# Tuning a minibinder against a DUF1330 domain

The target is a DUF1330 domain-containing protein from Roseobacteraceae. Its binding site combines a helical face with neighboring strands, offering hydrophobic side chains alongside charged and polar ones.

Target sequence: MPVKVIALVTINDDQPRALAAYLEATLPLLEAVGGSITQRFTVQGQVVGSMPARSVMIIDYPSYEAVQELFESEAYQNIIPTRNLAFKDYTVSVVSMETTVI

Starting 64-residue binder: SEPMSPEEVRRKVKILGRLVERLERLEAALKSGEYMSSAEIKKKIAETKREIKAVMNELQGFFP

Structure prediction before any mutation:
């Protein structure tokens, strides 16, 4: 069953090498499991509270198992130290779409 | 406004990698004391940093 992921991410401007390495490693992994970034947002500013991240993404996966396959893969596990350099903030959550009408 | 294809995103990532390598070589050349073109090397460093920032901005929201 298809699932959606919300990603809340802030790049570390001081680490462009780490960002390049992370994207080179992970964009093919996303494609391989059938994942696709379908919506992208940049936080323009805060109205209330502190900024949770600079970038917000909705990523479609064909299943929850596809999310696990990517993030539990050896290839992904090996790039985690690079991820920690590339981003100041990095969180990924599987989310459900809720209806607002009955 | 116009979305980049997955192939175009990967191409931009490769460009970013090449720019970072260029910046590192320029910074090493400046540090080694190759004075004939010190002002020129500093100008190329500034240009390369601007290009890196521009590519990183283009890649906003493509972070799996």
């Amino acid at each position: 069953m298809p699932v959606k992921v919300i990603a809340l991410v802030t790049i570390n401007d001081d680490q462009p090498r780490a960002l390049a390495a992370y994207l080179e490693a992970t964009l093919p992994l996303l494609e391989a499991v059938g994942g696709s970034i379908t919506q992208r947002f940049t936080v323009q500013g805060q109205v209330v509270g502190s900024m949770p991240a600079r970038s917000v993404m909705i990523i479609d996966y064909p299943s929850y198992e596809a999310v696990q396959e990517l993030f539990e893969s050896e290839a992904y596990q090996n790039i985690i130290p690079t991820r920690n350099l590339a981003f100041k903030d990095y969180t990924v959550s599987v989310v459900s779409m809720e209806t607002t009408v009955i | 406004s116009e979305p980049m294809s997955p192939e175009e995103v990967r191409r931009k990532v490769k460009i970013l990698g090449r720019l970072v390598e260029r910046l590192e070589r320029l910074e090493a050349a400046l540090k080694s004391g190759e004075y004939m073109s010190s002002a020129e090397i500093k100008k190329k460093i500034a240009e390369t940093k601007r290009e890196i920032k521009a590519v990183m901005n283009e890649l906003q929201g493509f972070f799996p």

The binder's first helix lies along the target's helical face, between target R17 and E31. Its second helix passes target P16 and L19, and its C-terminal tail reaches the strands. All structures and binding outcomes here are computer predictions, not measurements. Each step is compared with the baseline, the best design so far.

## Step 1: V9M and G17T

With V9M and G17T in the first helix, the design ranks worse. Methionine reaches target L27 and I37, where valine only grazed L27, and threonine hydrogen-bonds to target E24. However, binder F63 loses target V9, L19 and L23, which may outweigh these gains.

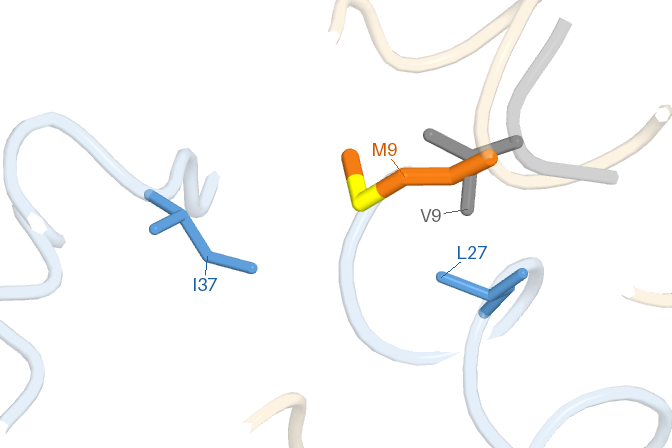
V9M beside target L27 and I37, with the old side chain gray, the new one orange and target residues blue. Dashes in these pictures mark polar contacts in a single prediction; the description keeps to bonds found in a majority of the models.

## Step 2: L16Y and P64Q

L16Y and P64Q have a strongly negative predicted effect. The first-helix leucine touched target L19 and A20, and the terminal proline nestled against target T26, L27 and L30. Larger, more polar groups may suit these nonpolar contacts poorly, but the variant cannot be placed reliably.

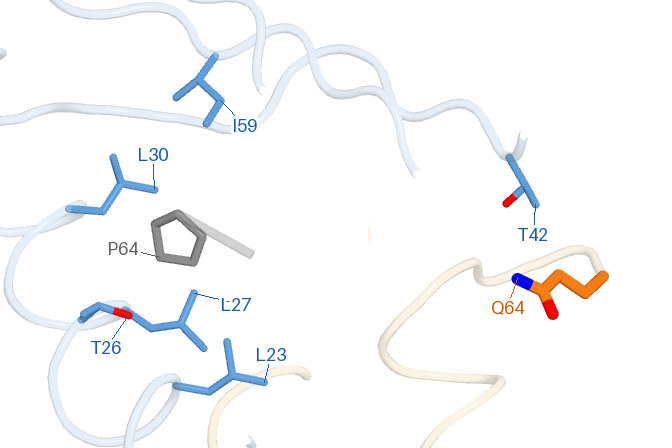
P64Q, laid onto the earlier design's pose, near target T26, L27 and L30.

## Step 3: I52R and F62M

Predicted affinity decreases sharply with I52R and F62M. Arginine keeps the second helix's contact with target P16 but brings charge to a nonpolar ring. In the tail, methionine retains target R40 and loses I37, while binder P64 leaves target L27. New contacts at the binder's N-terminus apparently do not compensate.

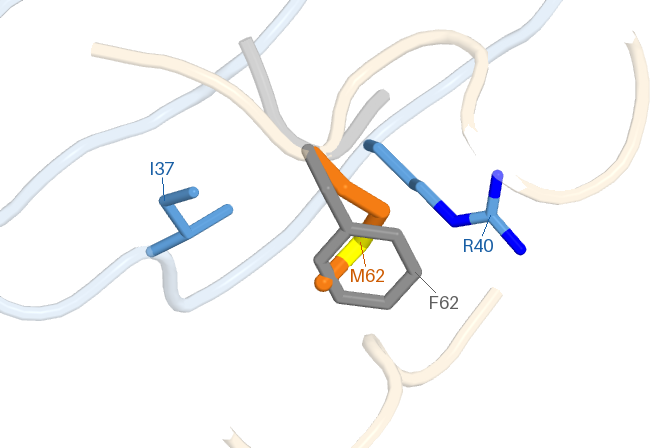
F62M with target I37 and R40.

## Step 4: R10K and V20A

R10K and V20A improve predicted binding. Lysine preserves the salt bridge to target E31, and alanine still touches target P16 and R17. Binder M56 loses target P16, so added contacts do not explain the gain, though a smaller residue 20 may let the first helix settle more comfortably. Both replacements enter the baseline.

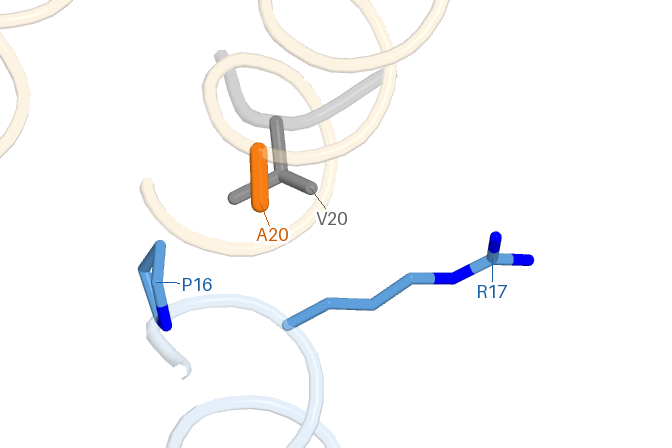
V20A with target P16 and R17.

## Step 5: P6L and M56Q

The design carrying P6L and M56Q ranks better. Leucine, early in the first helix, rests against target E31, whereas proline had no lasting contact. Glutamine in the second helix keeps target I11 and releases L19, and binder Q60 gains a hydrogen bond to target T42. Either replacement could be responsible, and both are carried forward.

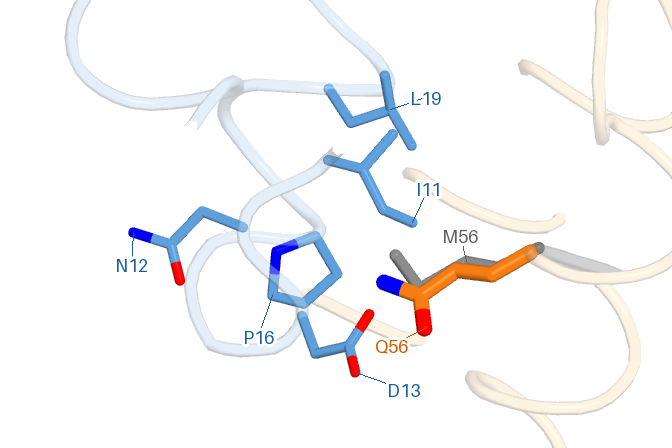
M56Q near target I11, D13, P16 and L19.

## Step 6: Q60A and P64I

Predicted binding is reduced by Q60A and P64I. Both tail positions keep their backbone hydrogen bonds, but alanine cannot reproduce glutamine's side-chain bonds to target T42 and S55. Isoleucine exchanges target L27 for I37. The missing polar bonds are a plausible cost.

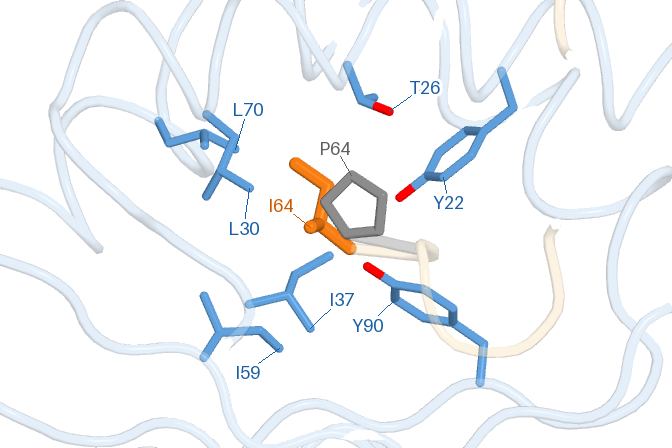
P64I among target Y22, T26, L30, I37 and Y90.

## Step 7: V9W and Q60S

For V9W and Q60S, the predicted effect is strongly negative. Tryptophan reaches target L23 and L27, while serine, seemingly too short, loses the bonds to target T42 and S55. Binder P64 also loses target L27. As in step 1, enlarging residue 9 accompanies lost tail contacts, suggesting crowding.

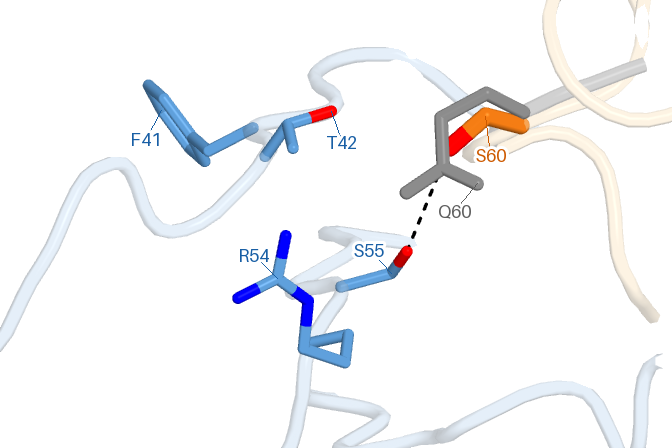
Q60S near target T42, R54 and S55.

## Step 8: E2N and F63V

E2N and F63V leave predicted binding essentially unchanged. Asparagine, near the N-terminus, only brushes target R40. Valine keeps target V9, L23, M57 and F87 in the hydrophobic pocket but misses I11, L19 and S55. Gains elsewhere, including a salt bridge from binder K14 to target E24, may offset this and lost hydrogen bonds at binder Q60. The baseline stays.

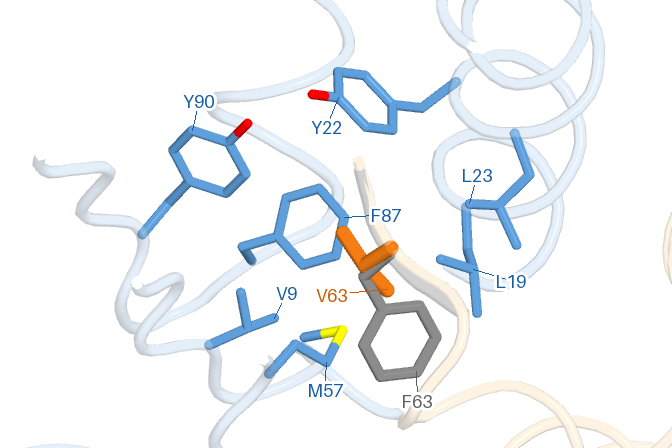
F63V among target V9, L19, L23, M57 and F87.

## Step 9: Q56M and F63L

With Q56M and F63L, the design ranks far worse. Methionine trades target I11 for D13, P16 and L19. Leucine keeps the same pocket partners as valine did, so a smaller residue 63 cannot alone explain the drop. Residue 56, or the absence of compensating contacts, may matter.

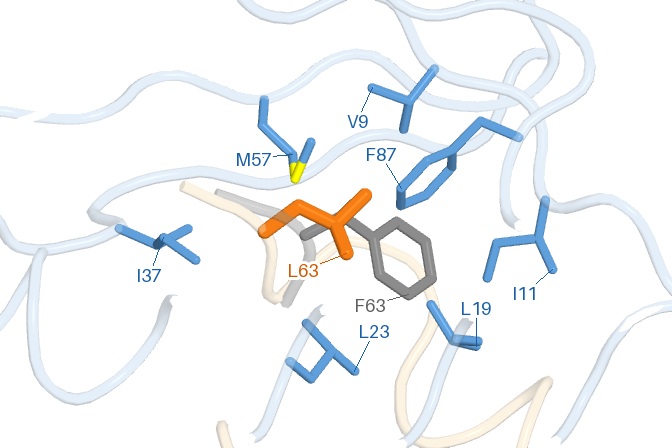
F63L among target V9, L23, M57 and F87.

## Step 10: Q56V and L59F

Q56V and L59F, both in the second helix, greatly decrease predicted affinity. Valine meets target L19 instead of I11, and phenylalanine firms up a marginal contact with target L23. Binder Q60 loses its bond to target T42 and binder F63 loses target S55, suggesting that the tail is disturbed.

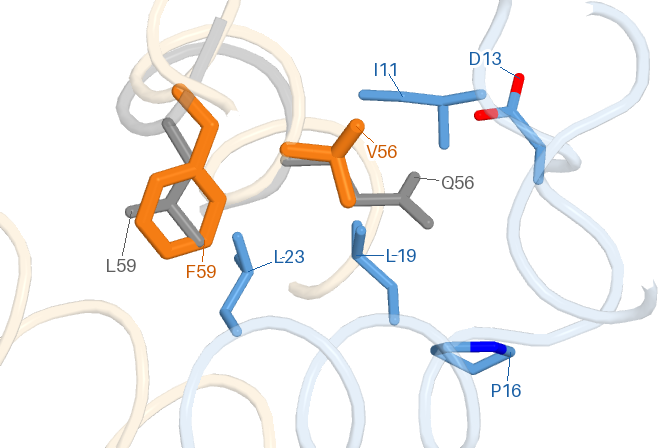
Q56V and L59F near target I11, L19 and L23.

## Step 11: Q60Y and F63N

Predicted binding is greatly reduced with Q60Y and F63N. Tyrosine lies against target T10, I11 and S55 and hydrogen-bonds to the I11 backbone, but gives up T42. Asparagine makes no lasting contact, and binder P64 loses target Y22, L27 and L30. A polar residue 63 probably cannot anchor the tail in so hydrophobic a pocket.

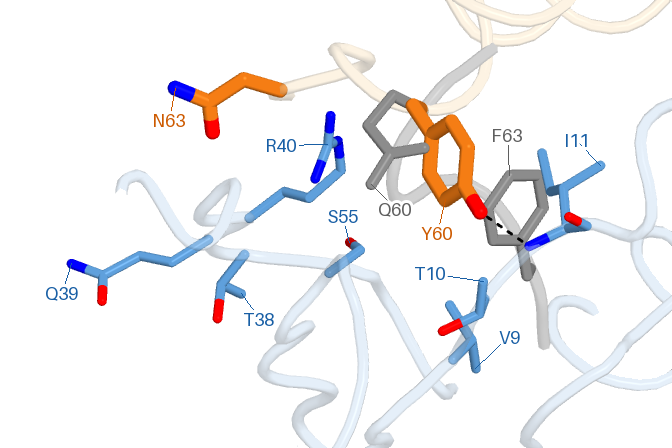
F63N and Q60Y, with the old binder laid onto the new pose, near target V9, T10, I11, R40 and S55.

## Step 12: K10R and Q56M

The reversions K10R and Q56M have a negative predicted effect. Arginine touches target P28 instead of pairing with E31, although it formed that salt bridge in the starting design. Methionine adds target D13 and L19, yet binder Q60 loses target T42. The polar links may be worth more than the added packing.

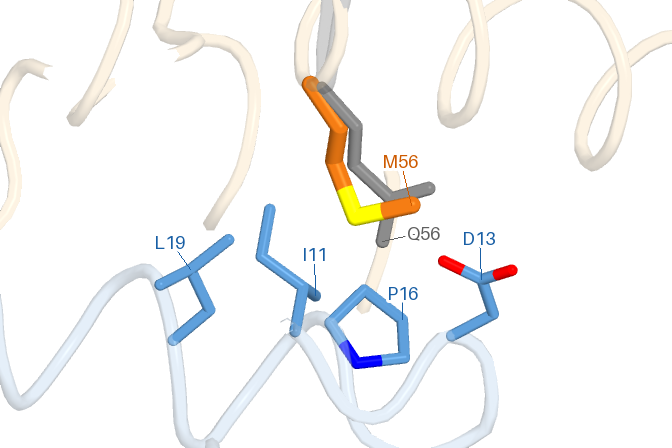
Q56M near target I11, D13 and L19.

## Step 13: K10L and L16K

After K10L and L16K, the design ranks far worse. No dependable binding arrangement emerges, so the reason is uncertain. Leucine cannot form a salt bridge with target E31, and lysine puts charge where the binder met nonpolar target P16, L19 and A20.

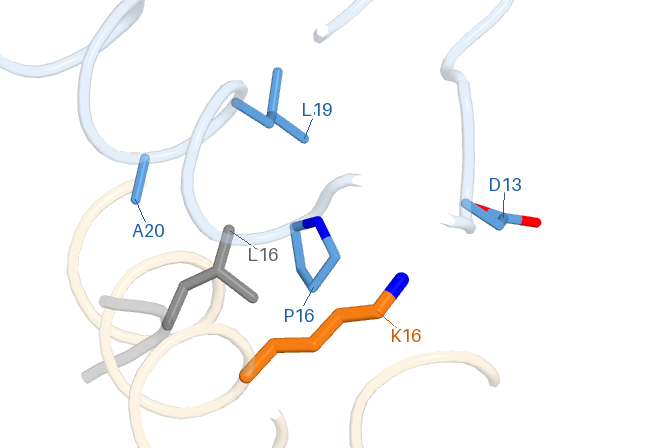
L16K with target P16, L19 and A20.

## Step 14: L16G and E24S

Predicted affinity falls steeply with L16G and E24S. Glycine leaves the hydrophobic patch at target P16, L19 and A20 and may also destabilize the first helix. Serine only skims target R17, with which glutamate formed a salt bridge. Both losses probably contribute.

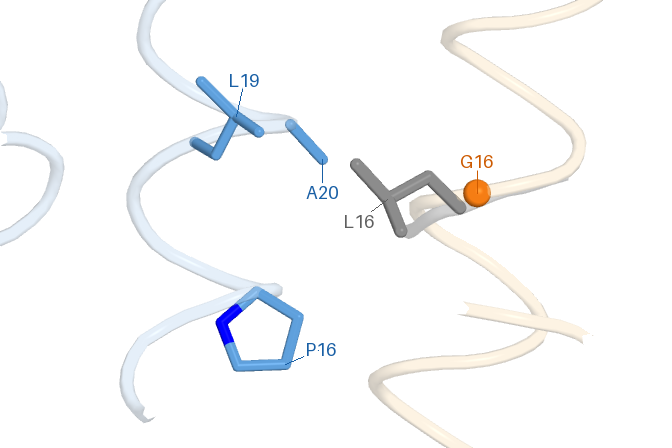
L16G with target P16, L19 and A20.

## Step 15: I52F and F62A

I52F and F62A markedly reduce predicted binding. The larger residue 52 adds target L19 to P16, but alanine loses the aromatic contact with target R40. Binder V13 and L16 lose target A20 and L19 respectively, and binder Q60 loses target T42, hinting at a wider shift in fit.

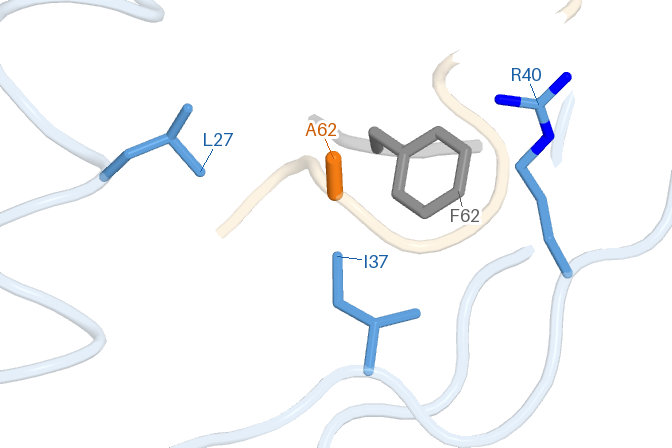
F62A near target L27, I37 and R40.

## Step 16: F62D and P64F

The predicted effect of F62D and P64F is strongly negative. Neither new residue holds on to the target, so aspartate forms no salt bridge with target R40. The terminal backbone bonds to target Y22 and Y90 vanish, as do binder Q60's bonds to target R40 and T42. Phenylalanine may be too bulky for proline's niche.

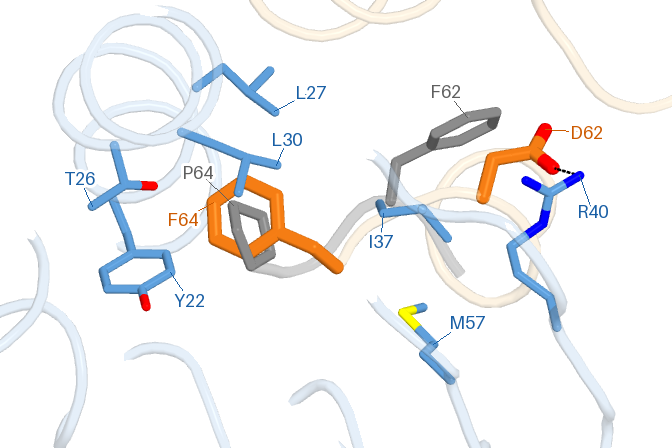
P64F and F62D near target Y22, T26, L27, L30 and R40.

## Step 17: A20I and E21V

With A20I and E21V, the design ranks far worse. Isoleucine touches target P16 and R17 just as alanine did, and valine loses only a faint contact with R17. Binder Q56 loses target I11, and binder F63 loses target S55. These modest changes explain little, though adjacent β-branched residues may strain the first helix.

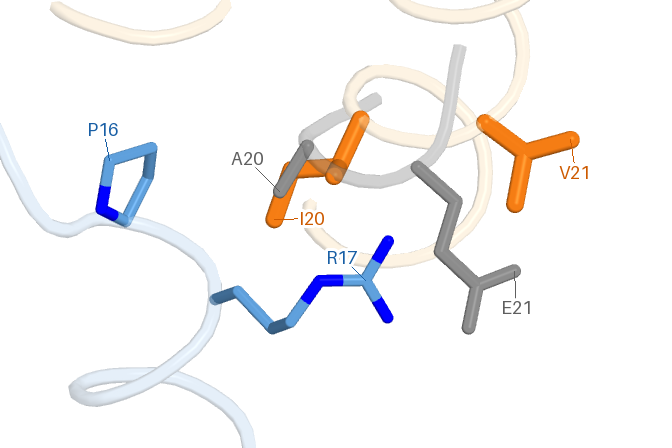
A20I and E21V beside target P16 and R17.

## The resulting design

The best design comes from step 5 and carries P6L, R10K, V20A and M56Q. It ranks far better than the start, and its interface is predicted with confidence.

Final sequence: SEPMSLEEVKRKVKILGRLAERLERLEAALKSGEYMSSAEIKKKIAETKREIKAVQNELQGFFP

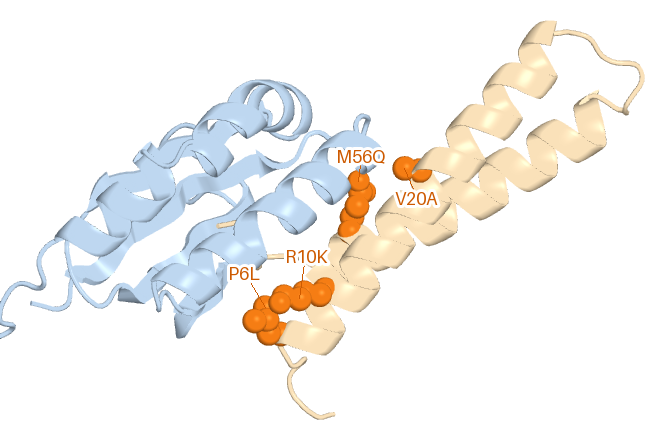
The final complex, with the target pale blue, the binder pale orange and side chains that differ from the start as orange spheres.

## What this target wants

Because replacements come in pairs, preferences at single positions remain inferences. Along the first helix, the predictions favor a nonpolar center flanked by charges: binder V13, L16 and a small A20 cover the helical face, while binder K10 and E24 pair with target E31 and R17. Binder L6 adds contact with target E31.

In the second helix, they favor I52 against target P16 and glutamine at 56 beside target I11. In the tail, they favor Q60 for hydrogen bonds to target T42 and S55, aromatic F62 against target R40, and compact P64 with backbone bonds to target Y22 and Y90. Binder position 63 appears to need a hydrophobic group. Phenylalanine reaches most widely, although valine is tolerated in one pairing.

The predictions discourage extra bulk at binder positions 9 and 20, glycine or polar groups at 16, a polar residue at 63, and new contacts that come at the expense of the tail's existing ones.